Fitting a helical minibinder to an anti-sigma factor antagonist

A surface that mixes hydrophobic side chains, exposed backbone and positive charges poses a chemical problem: a binder must cover the nonpolar parts while compensating any polar group that it takes out of water. The anti-sigma factor antagonist from Cryptosporangium presents such a site to a 64-residue minibinder. All structures and binding effects described here come from computation, not from measurement.

Target sequence: MRERQGRAVGARSATRSKPESFGRLRVTVDDREHYALVTVAGEVDVTTGSQLREPLHELVEQRKHRHVVDLREVTFLDSTGLGILVSDHKRLRDRDGSLHVVTVPGIVSRVFRLTGVDRVVPLVDTIEQAEEALGLSPNRP

Starting binder: SKKEELEELKEARIDFFMSESKKEQKKNAKKVEKLLKKFVKSNNDEDSELLMRIFAAMRNVPLQ

This is the structural model for those sequences.
Amino acid sequence: MRERQGRAVGARSATRSKPESFGRLRVTVDDREHYALVTVAGEVDVTTGSQLREPLHELVEQRKHRHVVDLREVTFLDSTGLGILVSDHKRLRDRDGSLHVVTVPGIVSRVFRLTGVDRVVPLVDTIEQAEEALGLSPNRP
Amino acid sequence: SKKEELEELKEARIDFFMSESKKEQKKNAKKVEKLLKKFVKSNNDEDSELLMRIFAAMRNVPLQ
Repeated sequence: MRERQGRAVGARSATRSKPESFGRLRVTVDDREHYALVTVAGEVDVTTGSQLREPLHELVEQRKHRHVVDLREVTFLDSTGLGILVSDHKRLRDRDGSLHVVTVPGIVSRVFRLTGVDRVVPLVDTIEQAEEALGLSPNRP
Repeated sequence: SKKEELEELKEARIDFFMSESKKEQKKNAKKVEKLLKKFVKSNNDEDSELLMRIFAAMRNVPLQ
């Protein structure tokens, strides 16, 4: 049942239909207490971009205005992907929310740096750093 | 210098992504293309190749 599991439903198409799930992008949404975690794997370009854009739009419609987008499993991201993230940033800022992007050193972080988009969209190294930026206390451990 | 050219290109690219209309987006895209061509001609390195890949589909970027 995926009631409040909505965090997995919109992005888990790969678990239902192998032929139609040979897409180059997977997106998983985890609705956490204080933010939505969006995990992305594969390539973001004009042919895959809707698979990232649509969940981000849906989260805003559901009044989830704090997004953490984990790009550590993304293998390439072009102007389409950058545009989707900047648009999400703008929508969230208009609603007193925020976007944080998780990367590791590699092609995606270099794409952000070379384009200057890291000046608009905050990059962090870990989900925990995103949580700290959101003002969330460390878990009790 | 490469650093100064890259900075100018970064500013133009931010303007492109922050465009609020199709007309503005087209104008900003032309500026990015002009500056990207200049940057590639002057530097012709791994950064220039990556930037060309990133912006190959720039005209197809939606406003939202």

The binder engages the target mainly through its first and third helices. From helix 1, Phe17 rests against target Leu82, Val86 and Val117, while Lys10 and Arg13 hydrogen-bond to the target backbone. From helix 3, Leu50 and Ile54 cover the region around target Val111. Binder Glu7 and Asp47 form salt bridges with target Arg119 and Arg110, respectively. Each mutant is made from, and compared with, the best design so far, called the current lead.

The first mutant combines Leu51Met and Phe55Trp in helix 3 and is computed to be unfavorable. Leu51 lies against target Leu114, and Phe55 against target Ser79 and Thr115, but neither replacement keeps a stable contact. New contacts elsewhere, including a salt bridge from binder Glu20 to target Arg93, apparently do not compensate. Both edits are dropped, their separate effects unknown.

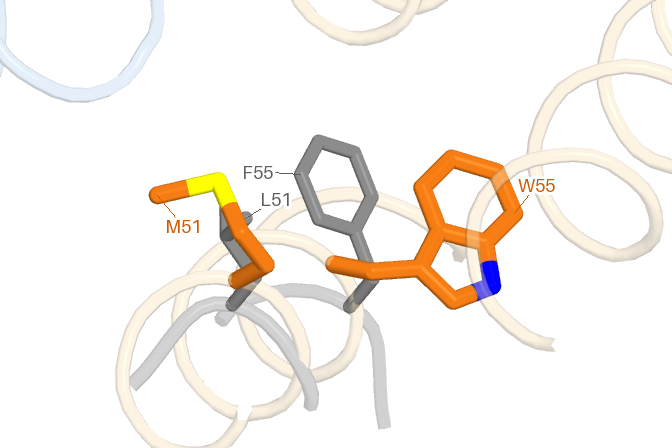
Leu51Met and Phe55Trp, with the old binder laid onto the new pose; old side chains are gray, new ones orange, and target residues, here too distant to draw, blue. In every panel, a dashed line is a polar contact in that particular model; the text follows the consensus of the predictions, so the two can differ.

Phe17Thr, in helix 1, is predicted to weaken binding. Phenylalanine spans target Ser79, Leu82, Gly83, Val86 and Val117, whereas threonine reaches only Val86, although the backbone hydrogen bond to target Lys90 survives. The small polar side chain probably leaves this largely hydrophobic patch underfilled. Phe17 stays.

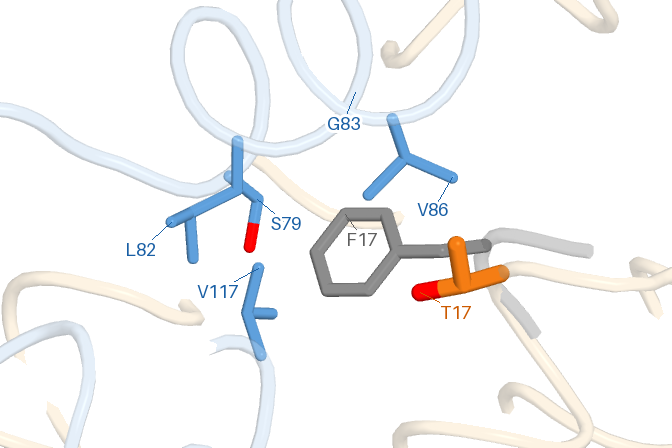
Phe17Thr beside target Ser79, Leu82, Gly83, Val86 and Val117.

Met18Glu in helix 1, together with Leu50Asp in helix 3, is strongly disfavored by the calculation. In the current lead, Met18 touches target Lys90, and Leu50 nestles among target Phe76, Ile107, Arg110, Val111 and Leu114. The mutant cannot be placed reliably on the target. Burying a carboxylate at position 50 is a plausible cost, but neither edit is tested alone, and neither is kept.

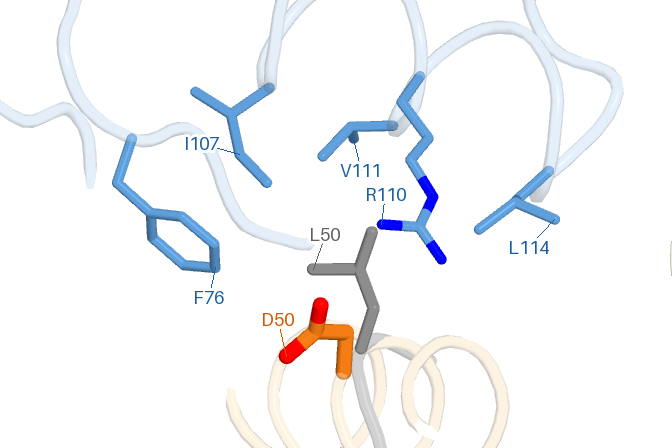
Leu50Asp laid onto the earlier pose, among target Phe76, Ile107, Arg110, Val111 and Leu114.

Lys10Asp, in helix 1, is predicted to be severely damaging. Lys10 lies near target Arg119, so reversing its charge might seem attractive. However, it also hydrogen-bonds to the backbone of target Arg113 and runs along Leu114 and Gly116. Aspartate is short and its side chain cannot donate that bond, which may explain why no dependable complex emerges. The lysine is retained.

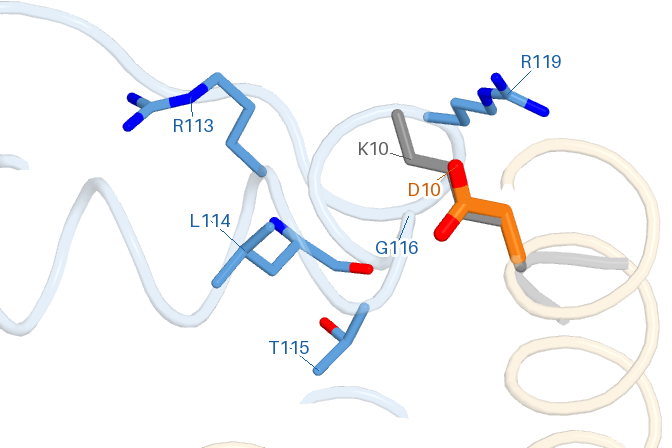
Lys10Asp laid onto the earlier pose, near target Arg113, Leu114, Gly116 and Arg119.

Ile54Val, in helix 3, is computed to be favorable. Valine preserves the backbone hydrogen bonding to target Ser79 and the contacts with Asp78 and Val111. It gives up target Thr115 and meets Phe76, which binder Leu50 releases. The smaller branched side chain may settle more easily where the two backbones approach closely. This mutant becomes the current lead.

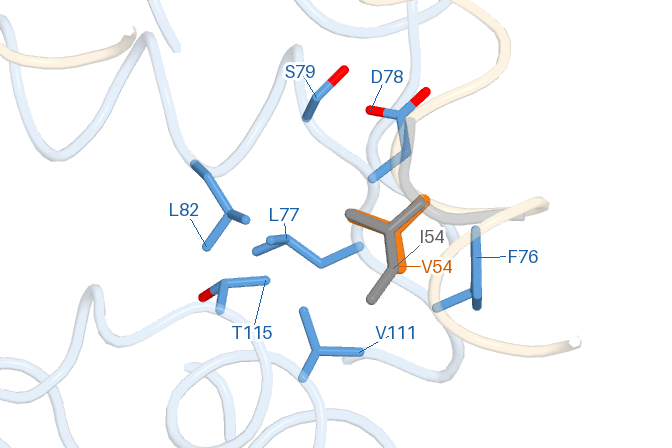
Ile54Val with target Phe76, Asp78, Ser79, Val111 and Thr115.

Ala57Asn and Met58Ile, late in helix 3, are together predicted to be tolerated, without gain. Ala57 grazes target Ser79 and Thr80, while asparagine finds no lasting partner; residue 58 skims Ser79 in either form. Binder Val61 gains target Thr80 as binder Asn60 loses target Val46, perhaps an even exchange. The current lead stands.

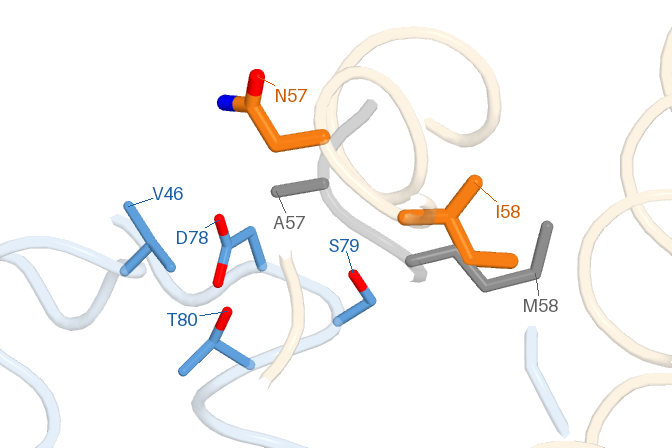
Ala57Asn and Met58Ile near target Val46, Asp78, Ser79 and Thr80.

The next mutant pairs Leu6Phe in helix 1 with Ser19Pro in the following loop, and it is predicted to weaken binding greatly. Residue 6 only brushes target Leu114 before and after. Proline loses the backbone hydrogen bond from Ser19 to target Lys90, binder Glu7 loses its salt bridge, and binder Lys10 parts from target Arg113 and Leu114. Proline's restricted backbone might displace helix 1, though this pair cannot establish that. Both edits are discarded.

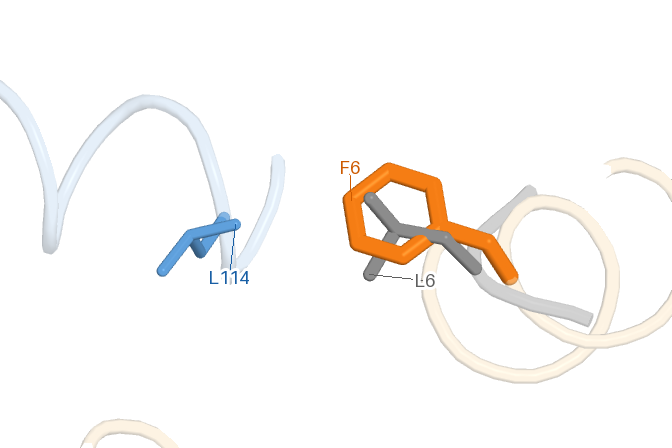
Leu6Phe beside target Leu114.

Met52Ala in helix 3, combined with Gln64Asn at the C terminus, is favored by the calculation. Residue 52 has no persistent target contact in either form. Gln64 lightly touches target His57, Ser87 and Arg91, and asparagine adds an equally faint approach to the target's Arg53. These contacts do not explain the gain or assign it to either edit. Both pass into the current lead.

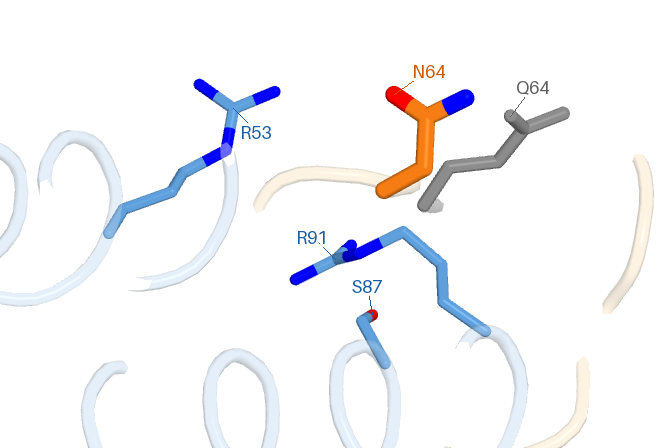
Gln64Asn near target Arg53, Ser87 and Arg91.

Met58Ile, now made alone in helix 3, is computed to be neutral. Both side chains just reach target Ser79, suggesting that this position contributes little directly to the interface. Methionine remains.

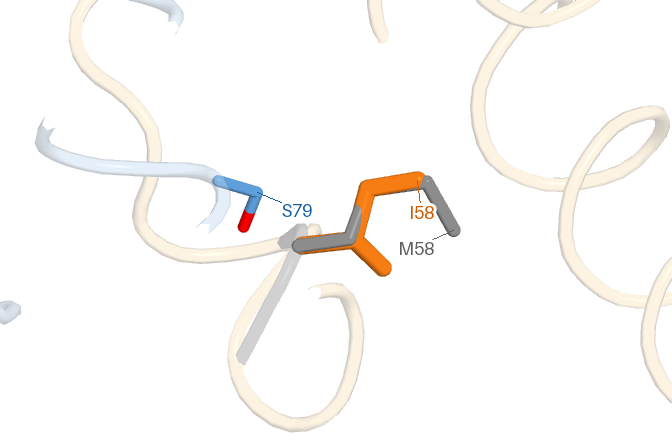
Met58Ile beside target Ser79.

The calculation disfavors Ala29Gln, in helix 2. Neither residue holds a contact with the target, and the new contact between binder Pro62 and target Ile84 does not account for the decline. An effect on the binder's own fold is possible. The edit is not kept.

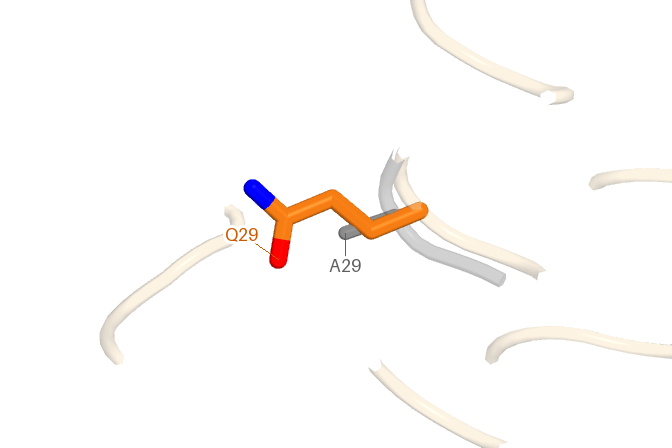
Ala29Gln, with no target residue close enough to draw.

Leu50Phe, in helix 3, is computed to be highly unfavorable. Leucine fits against target Ile107, Arg110 and Val111, whereas the mutant has no trustworthy bound arrangement. Hydrophobicity alone seems insufficient here: a broad, rigid ring probably cannot use the space that accommodates a branched aliphatic chain. Leu50 stays.

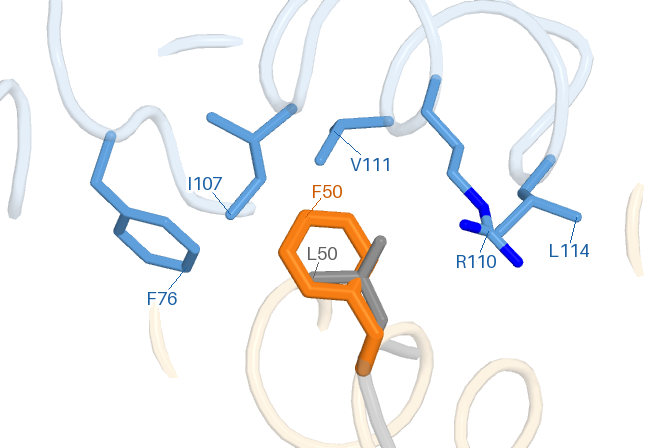
Leu50Phe laid onto the earlier pose, among target Phe76, Ile107, Arg110, Val111 and Leu114.

Arg53Leu, in the binder's helix 3, is predicted to weaken binding. Both residues lean on target Phe76, so no lost partner explains the result. Arginine's long chain and flat guanidinium group may cover an aromatic ring better than leucine can. The current lead keeps arginine.

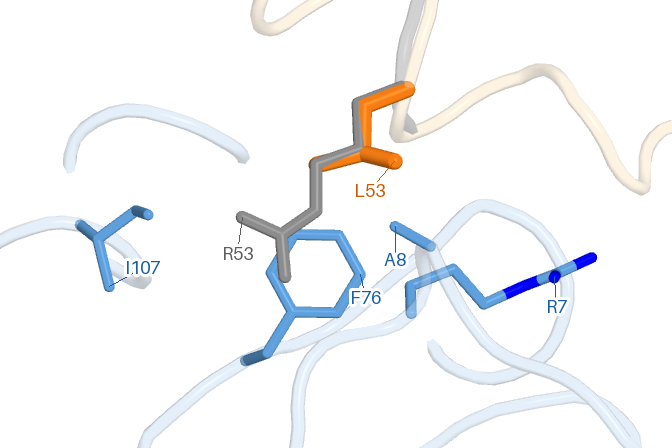
Binder Arg53Leu with target Arg7, Ala8, Phe76 and Ile107.

Arg13Met, in helix 1, is predicted to strengthen binding greatly. Arginine hydrogen-bonds to the backbone of target Leu114 and Thr115; methionine gives up those bonds and simply keeps the packing against Thr115. A likely interpretation is that the bonds do not repay the cost of partly removing a charge from water, especially against an arginine-rich surface. Met13 joins the current lead.

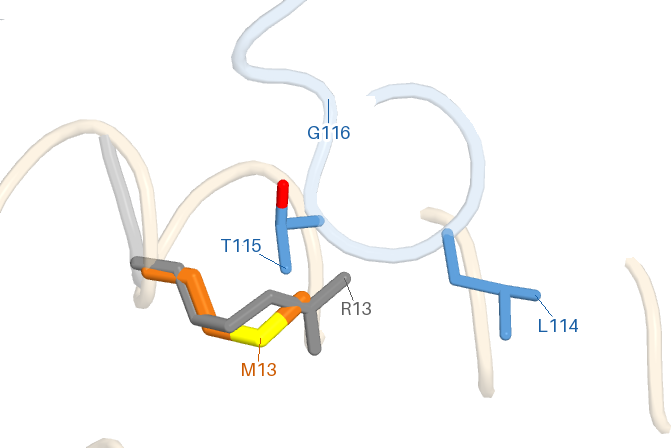
Arg13Met beside target Leu114, Thr115 and Gly116.

Asp47Lys and Leu50Tyr, both in helix 3, are together predicted to be very damaging. Lysine still touches target Leu114 but forfeits the salt bridge to Arg110. Tyrosine gains a hydrogen bond to the backbone of target Ile107 while losing Phe76 and Arg110, and binder Val54 also loses Phe76. Charge reversal, aromatic bulk or both could be responsible. Neither edit is adopted.

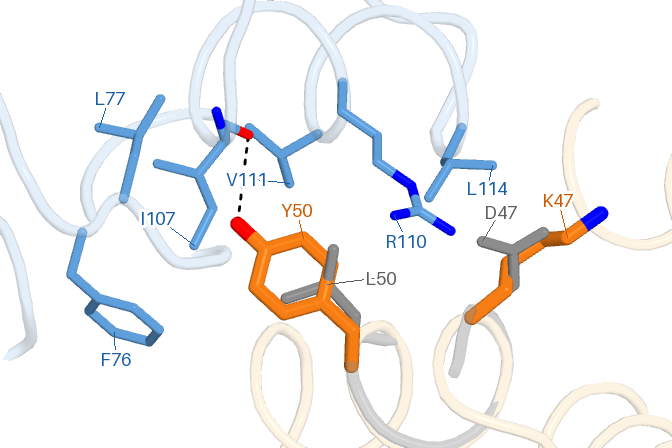
Asp47Lys and Leu50Tyr, with the old binder laid onto the new pose, near target Phe76, Ile107, Arg110, Val111 and Leu114.

Ile14Val, in helix 1, leaves predicted binding about the same. Either side chain rests on target Gly116, so the extra carbon of isoleucine appears dispensable. With nothing gained, Ile14 remains.

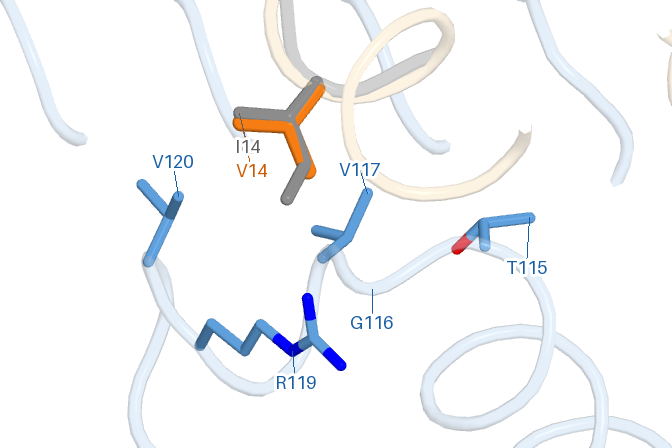
Ile14Val near target Thr115, Gly116, Val117, Arg119 and Val120.

Leu6Phe, this time alone in helix 1, is predicted to be tolerated but no better. The ring makes fuller contact with target Leu114, while binder Lys10 trades Leu114 for target Arg119. This points toward proline as the liability in the earlier pair, although the current lead has changed since then. The edit is not carried forward.

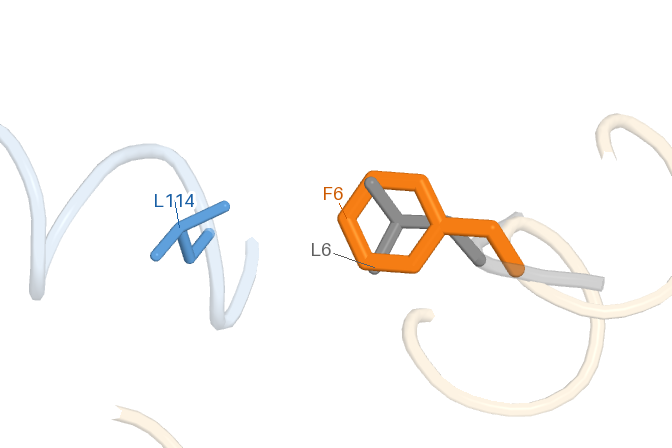
Leu6Phe beside target Leu114.

For Met13Leu, in helix 1, the calculation shows no clear preference. Leucine lies against target Thr115 just as methionine does, supporting the idea that this position suits an uncharged, nonpolar side chain and has no particular need for sulfur. Met13 is kept.

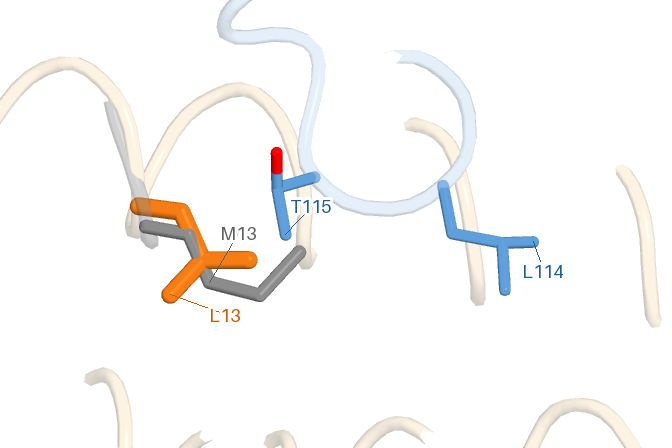
Met13Leu beside target Leu114 and Thr115.

Ala57Lys, in helix 3, is computed to make little difference. Alanine skirts target Ser79, and lysine adds only a glancing contact with target Val46. Its charge can probably stay in water at the rim of the interface. The current lead is unchanged.

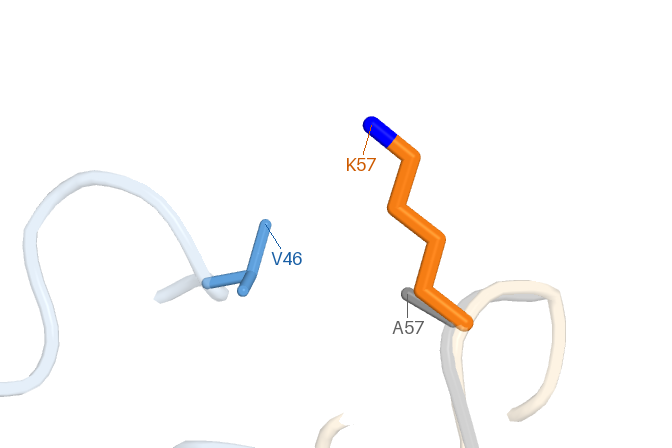
Ala57Lys near target Val46.

Arg53Phe, in the binder's helix 3, is predicted to be neutral. Phenylalanine maintains the contact with target Phe76. Since leucine also keeps that contact yet fares less well, a flat group, whether guanidinium or phenyl, may matter more than charge. Arginine stays in place.

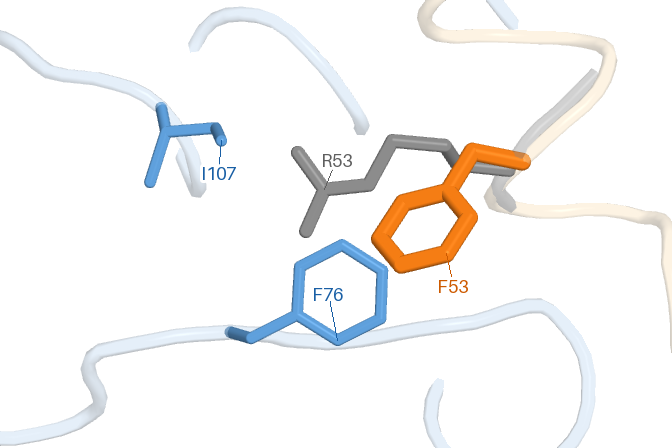
Binder Arg53Phe beside target Phe76 and Ile107.

The best design overall carries Arg13Met, Met52Ala, Ile54Val and Gln64Asn. The calculation strongly favors it over the starting binder, and its interface is predicted with confidence.

Final binder: SKKEELEELKEAMIDFFMSESKKEQKKNAKKVEKLLKKFVKSNNDEDSELLARVFAAMRNVPLN

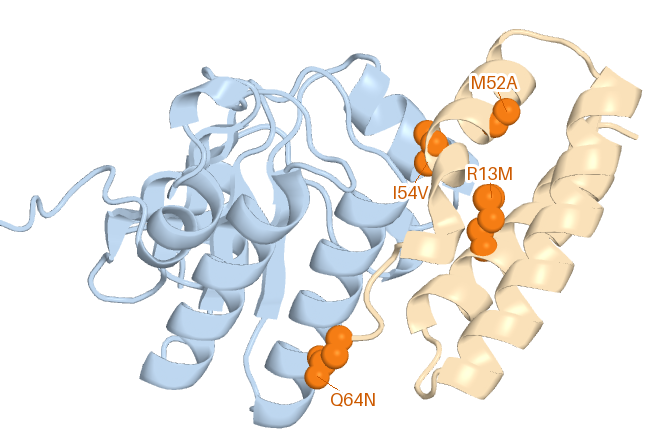
The final complex, with the target pale blue, the binder pale orange and side chains that differ from the start as orange spheres.

Against this target, the predictions favor nonpolar side chains of closely matched size at the center of the interface. Binder position 17 suits a large hydrophobic group such as phenylalanine over target Leu82, Val86 and Val117. Position 50 suits leucine against target Ile107 and Val111, and position 54 does better with valine than isoleucine where its backbone bonds to target Ser79. At position 13, methionine or leucine beside target Thr115 is preferred to arginine. Position 53 accepts arginine or phenylalanine against target Phe76.

Around these positions, the predictions favor keeping binder Lys10 for its reach to the target backbone. The favored designs also retain the salt bridges of binder Glu7 and Asp47 and the packing of Leu51 and Phe55, though none is tested singly. Binder positions 6, 14, 57 and 58 tolerate the substitutions tried. The calculations argue against aspartate at 10, threonine at 17, glutamine at 29, aromatic bulk at 50 and leucine at 53. Less certainly, because the evidence comes from paired edits, they also discourage proline at 19, a positive charge at 47 and a negative charge at 50.